# Nanobody variants against a putative Flavobacteriaceae endonuclease

The surface covered by the nanobody, on a putative endonuclease from Flavobacteriaceae, consisted of a stretch of β-sheet and its neighbouring helices, with hydrophobic side chains set among charged ones. All structures and binding outcomes described here were computed, and none was tested by experiment.

Target sequence: MHFLYIIYSAKADKYYTGESNDVPARIKLHNSHRFLKAFTKAASDWKIKLIFKCENKTDAVFLERYIKRMKSRKFIQKIIERPDILEEILSTR

Starting nanobody: QLQLVESGGGLVQAGGSMRLSCAASRNYILEEMGWHRQAPGKQRELVAKIDFDKAEYADSVKGRFTISRDNTKNTVYLQMNSLKVEDTAVYYCAARGFAKTGYYWGQGTQVTVSS

Predicted structure:
Amino acid sequence: MHFLYIIYSAKADKYYTGESNDVPARIKLHNSHRFLKAFTKAASDWKIKLIFKCENKTDAVFLERYIKRMKSRKFIQKIIERPDILEEILSTR
Amino acid sequence: QLQLVESGGGLVQAGGSMRLSCAASRNYILEEMGWHRQAPGKQRELVAKIDFDKAEYADSVKGRFTISRDNTKNTVYLQMNSLKVEDTAVYYCAARGFAKTGYYWGQGTQVTVSS
């Protein structure tokens, strides 16, 4: 069981996309800055905007890479509003 | 297009127990899920809700009802113990996503507690 997640910091006004088998634990690590070189070190107020359930890690990693490659705030906002886009992406890969 | 499907409900004798279930139709995790109820002639009221970490209960059900959530499924449960006649109502599953929107509602399931 694996998840794709999107978090947002109001202070940084930035989104971050990741994958994890335990999203609550991962968000606590982001907010405590336990990742030595994480993009998320810019803030400590990261909040969940989406947790999407994947059948396996391969699917979660695929979605993470897809979203990061798009480099589009608009696309991230669209996914948050309509998460079905993620199922469509997986079904057409 | 999110749909909530309730199961459980029915007739039970006072002092008895019953378990309600509610499953969401989508693969994304909802921020909050819960149960509301509406007795005939009364307004719909919160019974219990659970977000990612914490549960909250109406005073009238504390100690008798337990809400729980399966984090690997989009499913919420309501275990109802020590049921009373005043618990008789239609019970509605409710859920809210992380985005700012109103609640999604199930169609409701009847719970009838006989004396």
């Amino acid at each position: 069981m694996h998840f794709l997640y999107i978090i947002y910091s109001a202070k940084a006004d930035k989104y971050y996309t990741g994958e994890s088998n335990d999203v609550p634990a991962r968000i606590k690590l982001h907010n405590s800055h336990r990742f030595l070189k994480a993009f998320t070190k810019a803030a400590s107020d990261w909040k969940i905007k989406l947790i999407f359930k994947c059948e396996n890690k391969t699917d979660a990693v695929f979605l993470e890479r897809y979203i990061k490659r798009m480099k589009s705030r608009k696309f991230i906002q669209k996914i948050i509003e309509r998460p079905d886009i993620l199922e469509e992406i997986l079904s057409t890969r | 297009q999110l749909q909530l499907v309730e199961s459980g409900g029915g007739l039970v004798q006072a002092g008895g127990s019953m378990r309600l279930s509610c499953a969401a139709s989508r693969n994304y995790i909802l921020e909050e899920m819960g149960w509301h109820r509406q007795a005939p002639g009364k307004q719909r009221e919160l019974v219990a809700k659970i977000d990612f970490d914490k549960a909250e209960y109406a005073d009238s059900v504390k100690g008798r009802f337990t809400i729980s959530r399966d984090n690997t499924k989009n499913t919420v449960y309501l275990q109802m113990n020590s049921l009373k006649v005043e618990d008789t109502a239609v019970y509605y599953c409710a859920a809210r996503g992380f985005a700012k929107t109103g609640y999604y509602w199930g169609q409701g399931t009847q719970v009838t507690v006989s004396s």

Numbering runs sequentially along each chain and follows no antibody scheme. Each variant was made from the template, meaning the best design up to that point.

1. Phenylalanine 98 in CDR3 was changed to methionine. Its contacts were unknown, because the starting nanobody could not be placed reliably on the target. The mutation was predicted to impair binding. The variant's placement was also uncertain, leaving no structural explanation.

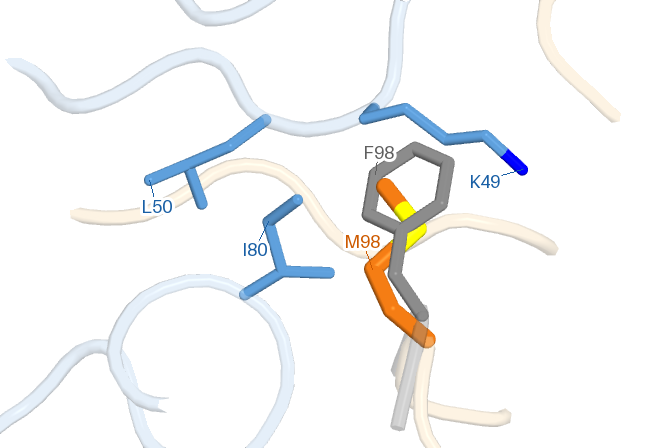
Phenylalanine 98 to methionine, superposed near target Lys49, Leu50 and Ile80, with the old side chain gray, the new one orange and target residues blue. Dashes in these pictures mark polar contacts in a single prediction; the discussion ignores those that don't recur across predictions.

2. Isoleucine 29 in CDR1, whose contacts were likewise unknown, was changed to leucine. This was predicted to improve binding, and the variant became the template. The nanobody now took a defined position, with Leu29 lying against target Phe3 and Ile51 and making a main-chain hydrogen bond to the Ile51 backbone. Moving the side-chain branch away from the backbone probably let the loop fit against the target strand.

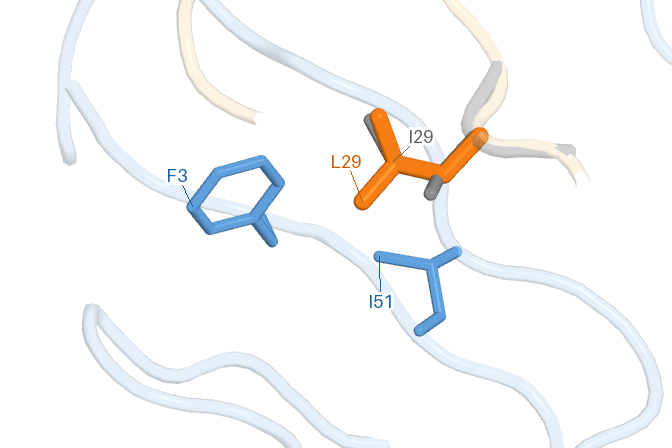
Isoleucine 29 to leucine, beside target Phe3 and Ile51.

3. Phenylalanine 98, which now rested on target Ile48, Lys49 and Ile51, was changed to tyrosine. Predicted binding was impaired, and no dependable complex emerged. The added hydroxyl may have been poorly accommodated on this largely nonpolar patch.

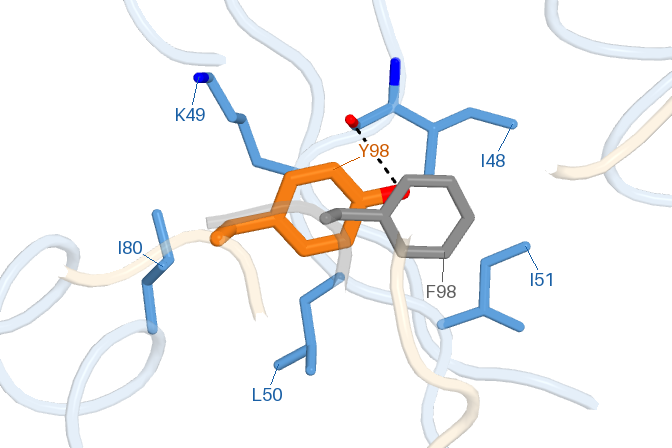
Phenylalanine 98 to tyrosine, near target Ile48, Lys49 and Ile51.

4. Tyrosine 28 in CDR1, in contact with target Leu50, Phe52 and Pro83, was changed to valine. The mutation was predicted to impair binding severely. New contacts could not be assigned, but valine was probably too short to span strand and helix as the ring had.

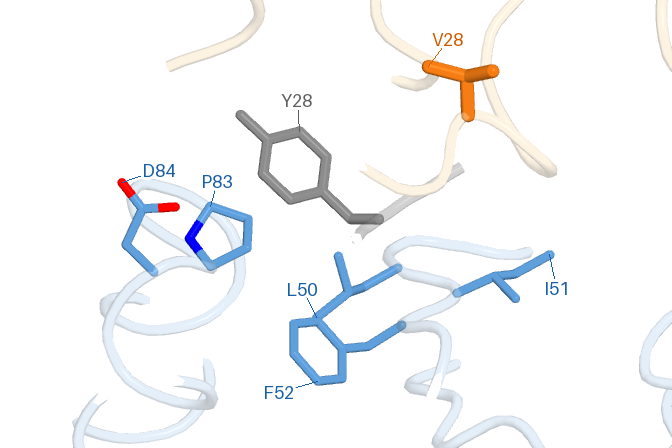
Tyrosine 28 to valine, superposed near target Leu50, Phe52 and Pro83.

5. The nanobody's own phenylalanine 52, in CDR2, touched target Ile51 and was changed to tyrosine. A large impairment of binding was predicted, with no clear docking position. Since only a hydroxyl was added, the ring's surroundings may have lacked room or a partner for a polar group.

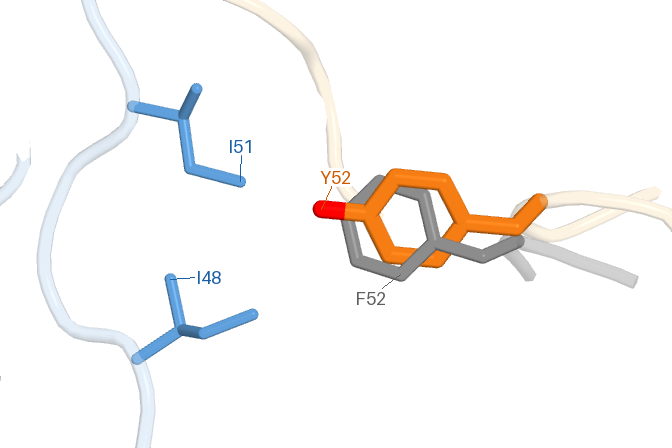
Nanobody phenylalanine 52 to tyrosine, beside target Ile48 and Ile51.

6. Phenylalanine 98, lying across target Ile48, Lys49 and Ile51, was changed to histidine. This was predicted to impair binding and left the interface unresolved. A smaller, more polar ring would plausibly cover the isoleucines less well.

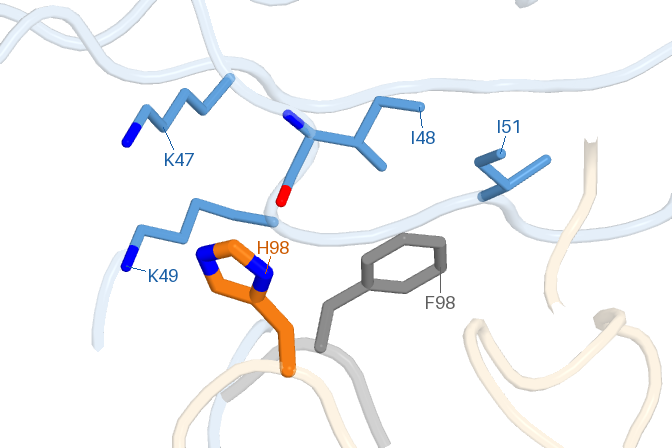
Phenylalanine 98 to histidine, superposed near target Ile48, Lys49 and Ile51.

7. Leucine 29, seated against target Phe3 and Ile51, was changed to glutamate. Modelled binding was greatly impaired, and the nanobody lost its defined position. The likely cost was pressing a carboxylate onto a hydrophobic surface.

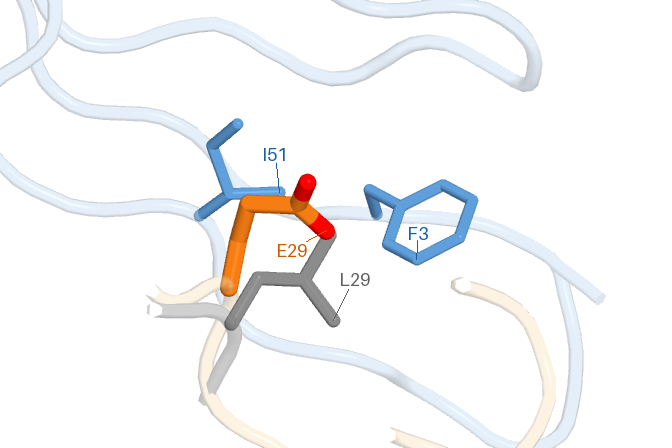
Leucine 29 to glutamate, superposed near target Phe3 and Ile51.

8. Arginine 26 in CDR1, which formed a salt bridge with target Asp84, was changed to tyrosine. The prediction was of much weaker binding, without a trustworthy placement. A neutral ring presumably could not replace the charge pairing on this acidic part of the helix.

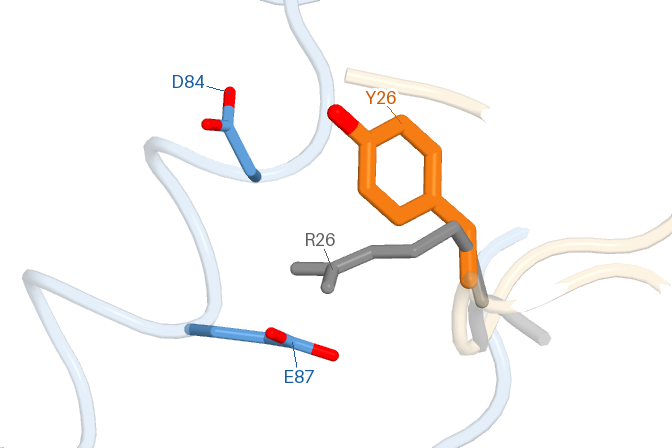
Arginine 26 to tyrosine, near target Asp84 and Glu87.

9. Leucine 29 was changed to phenylalanine at its contact with target Phe3 and Ile51. This was predicted to impair binding, and the new contacts were uncertain. The side chain remained hydrophobic, so size or shape was the likelier problem.

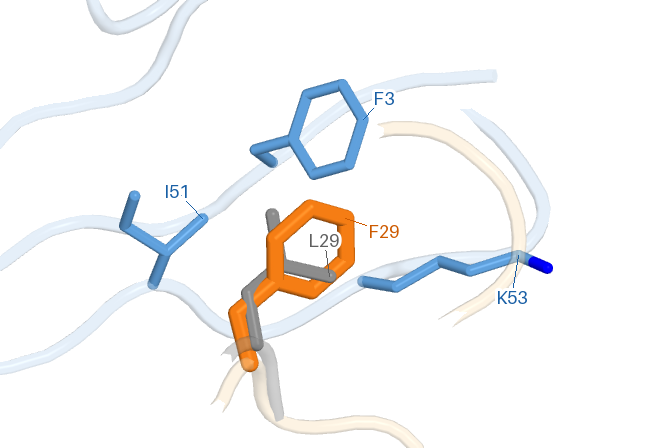
Leucine 29 to phenylalanine, beside target Phe3, Ile51 and Lys53.

10. Phenylalanine 98 to methionine was tried on the Leu29 template, where the ring met target Ile48, Lys49 and Ile51. Here it was predicted to impair binding strongly. No reliable complex was obtained, but a flexible chain may have been a poor substitute for a flat, rigid face.

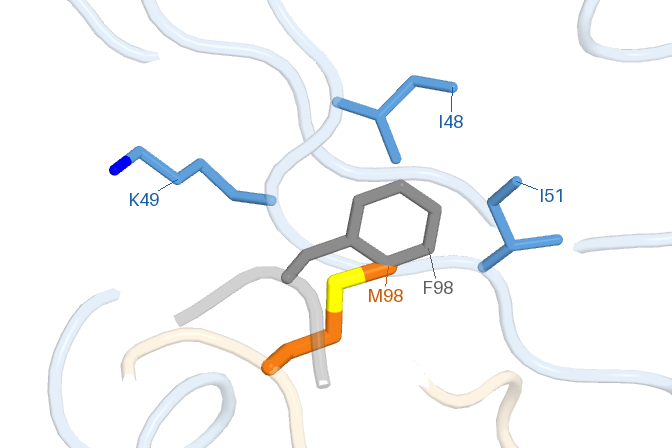
Phenylalanine 98 to methionine, beside target Ile48, Lys49 and Ile51.

11. Asparagine 27 in CDR1 was changed to tryptophan. The asparagine had touched target Phe52 and Lys53, paired its backbone with that of Lys53 and hydrogen-bonded to target Glu87. Predicted binding fell sharply, and the docking became uncertain. The bulky indole may have kept the loop from approaching the strand.

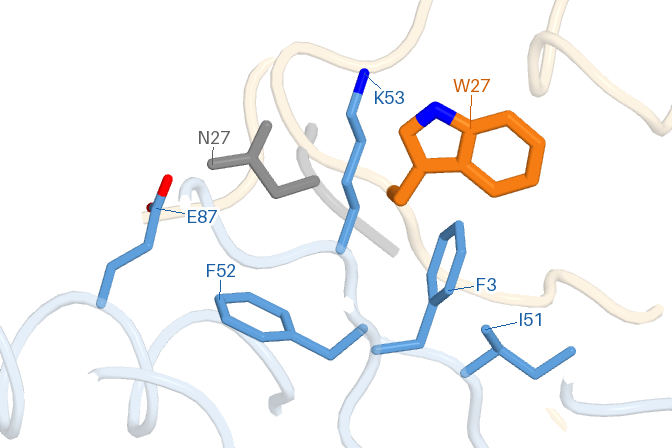
Asparagine 27 to tryptophan, near target Phe52, Lys53 and Glu87.

12. Leucine 29, the partner of target Phe3 and Ile51, was changed to tryptophan. The mutation was predicted to impair binding severely and gave no settled interface. The penalty exceeded that of phenylalanine, consistent with limited space beside the backbone hydrogen bond.

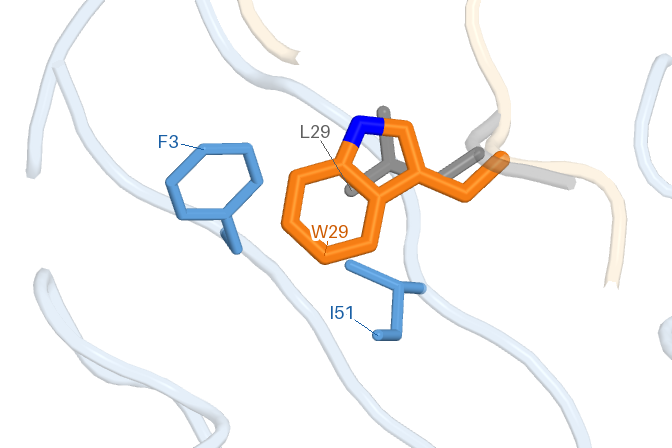
Leucine 29 to tryptophan, beside target Phe3 and Ile51.

13. Phenylalanine 98 was changed to isoleucine where it covered target Ile48, Lys49 and Ile51. Computed binding was heavily impaired, and the variant could not be positioned with confidence. Together with the other replacements here, this suggested a need for a side chain that is both aromatic and nonpolar.

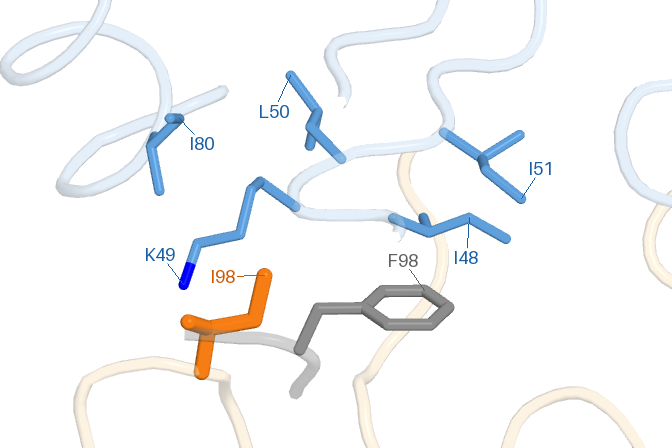
Phenylalanine 98 to isoleucine, near target Ile48, Lys49 and Ile51.

14. Glycine 97 in CDR3, which had no consistent contact with the target, was changed to arginine. This was predicted to improve binding greatly, and Arg97 joined Leu29 in the template. The arginine hydrogen-bonded to the backbone of target Ile80 and Glu81 and lay against target Pro83. Its length probably brought hydrogen-bond donors within reach of exposed carbonyls in this helical region, adding an anchor for CDR3.

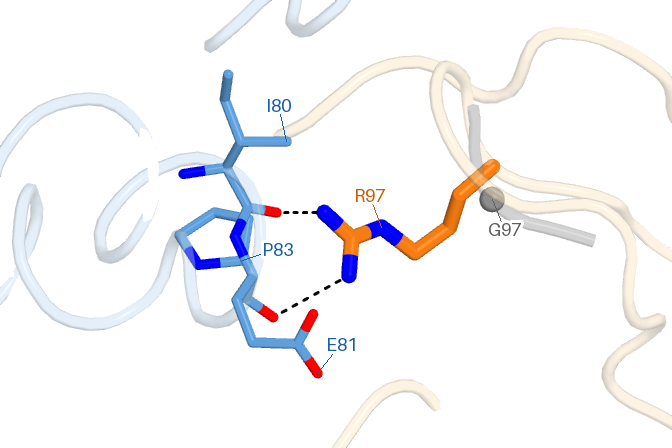
Glycine 97 to arginine, beside target Ile80, Glu81 and Pro83.

15. Nanobody phenylalanine 52, which in this template leaned on target Ile27, was changed to lysine. A major impairment of binding was predicted, with no dependable placement. As with tyrosine, polarity seemed unwelcome at this hydrophobic contact.

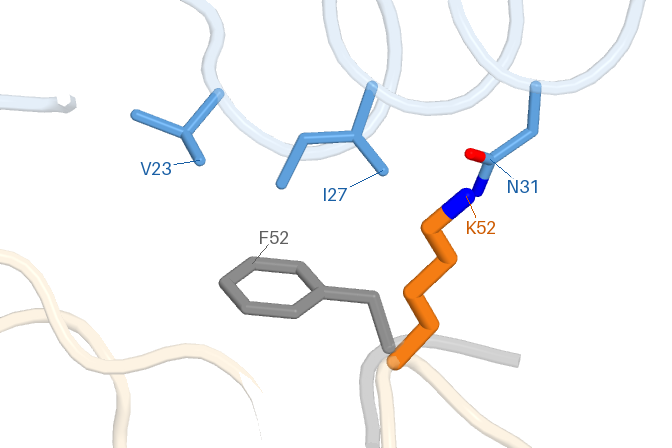
Nanobody phenylalanine 52 to lysine, superposed near target Val23, Ile27 and Asn31.

16. Asparagine 27 was changed to threonine. In the template it touched target Phe52 and hydrogen-bonded to target Glu87 and the Lys53 backbone. The mutation was predicted to impair binding strongly, leaving the contacts undefined. Although polar, threonine is shorter and β-branched, and may have missed Glu87 or altered the loop.

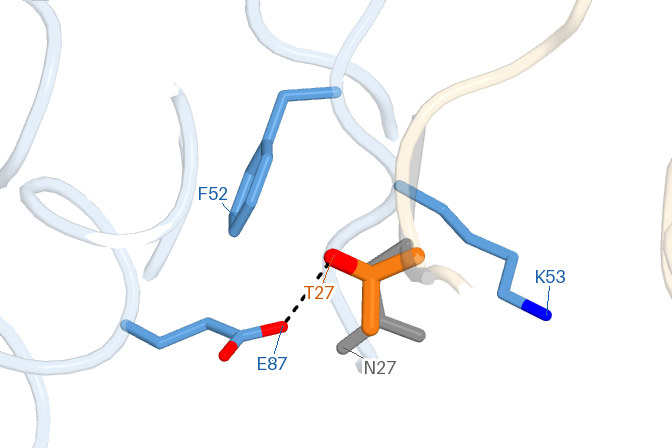
Asparagine 27 to threonine, beside target Phe52, Lys53 and Glu87.

17. Asparagine 27, with those same contacts to target Phe52, Lys53 and Glu87, was changed to glycine. Modelled binding was much impaired, and no clear complex formed. Glycine can still make backbone hydrogen bonds, so the asparagine side chain probably mattered, either through its contacts or by steadying the loop.

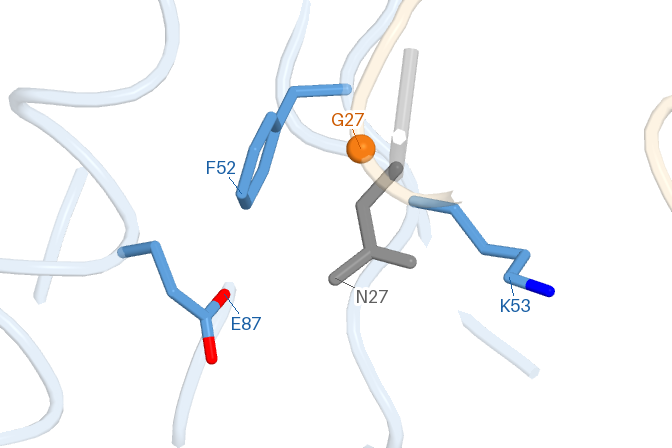
Asparagine 27 to glycine, superposed near target Phe52, Lys53 and Glu87.

18. Aspartate 53 in CDR2, which only grazed target Asn31, was changed to tryptophan. The mutation was predicted to improve binding and was kept. Trp53 lay against target Pro24 and Lys28, while nanobody Tyr28 lost its contact with target Phe52. The broad indole probably covered the proline ring and the aliphatic part of the lysine well enough to outweigh that loss.

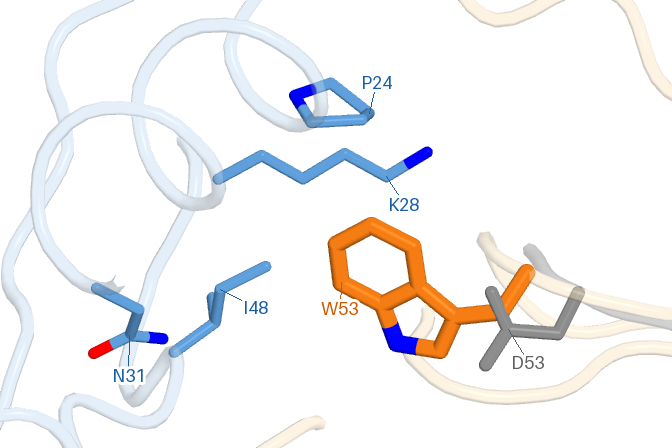
Aspartate 53 to tryptophan, near target Pro24, Lys28 and Asn31.

The best design combined isoleucine 29 to leucine, glycine 97 to arginine and aspartate 53 to tryptophan. It was predicted to bind far better than the starting nanobody, through a confidently modelled interface.

Final nanobody: QLQLVESGGGLVQAGGSMRLSCAASRNYLLEEMGWHRQAPGKQRELVAKIDFWKAEYADSVKGRFTISRDNTKNTVYLQMNSLKVEDTAVYYCAARRFAKTGYYWGQGTQVTVSS

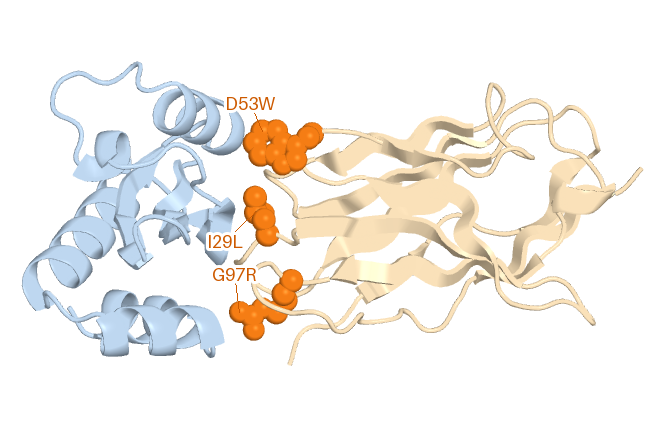
The final complex, with the target pale blue, the nanobody pale orange and the side chains that differ from the start as orange spheres.

The predictions favored a binder whose CDR1 backbone pairs with the target strand at Ile51 and Lys53. Along that loop, they favored Arg26 for a salt bridge to target Asp84, Asn27 for a hydrogen bond to target Glu87, the Tyr28 ring over target Leu50 and Pro83, and a medium-sized aliphatic Leu29 against target Phe3 and Ile51.

In the other loops, they favored nonpolar rings at nanobody Phe52 and Phe98, both meeting target Ile51, a broad Trp53 on target Pro24 and Lys28, and a long donor, Arg97, reaching the backbone of target Ile80 and Glu81. Nanobody Thr72 also touched target Met1 and Lys53, Ala99 met target Lys49, and Lys100 formed a salt bridge with target Glu81, although no variant tested these positions.

The predictions argued against polar or charged replacements at nanobody positions 29, 52 and 98, β-branching or aromatic bulk at 29, loss of the ring at 28 or 98, and giving up the polar contacts of Arg26 and Asn27.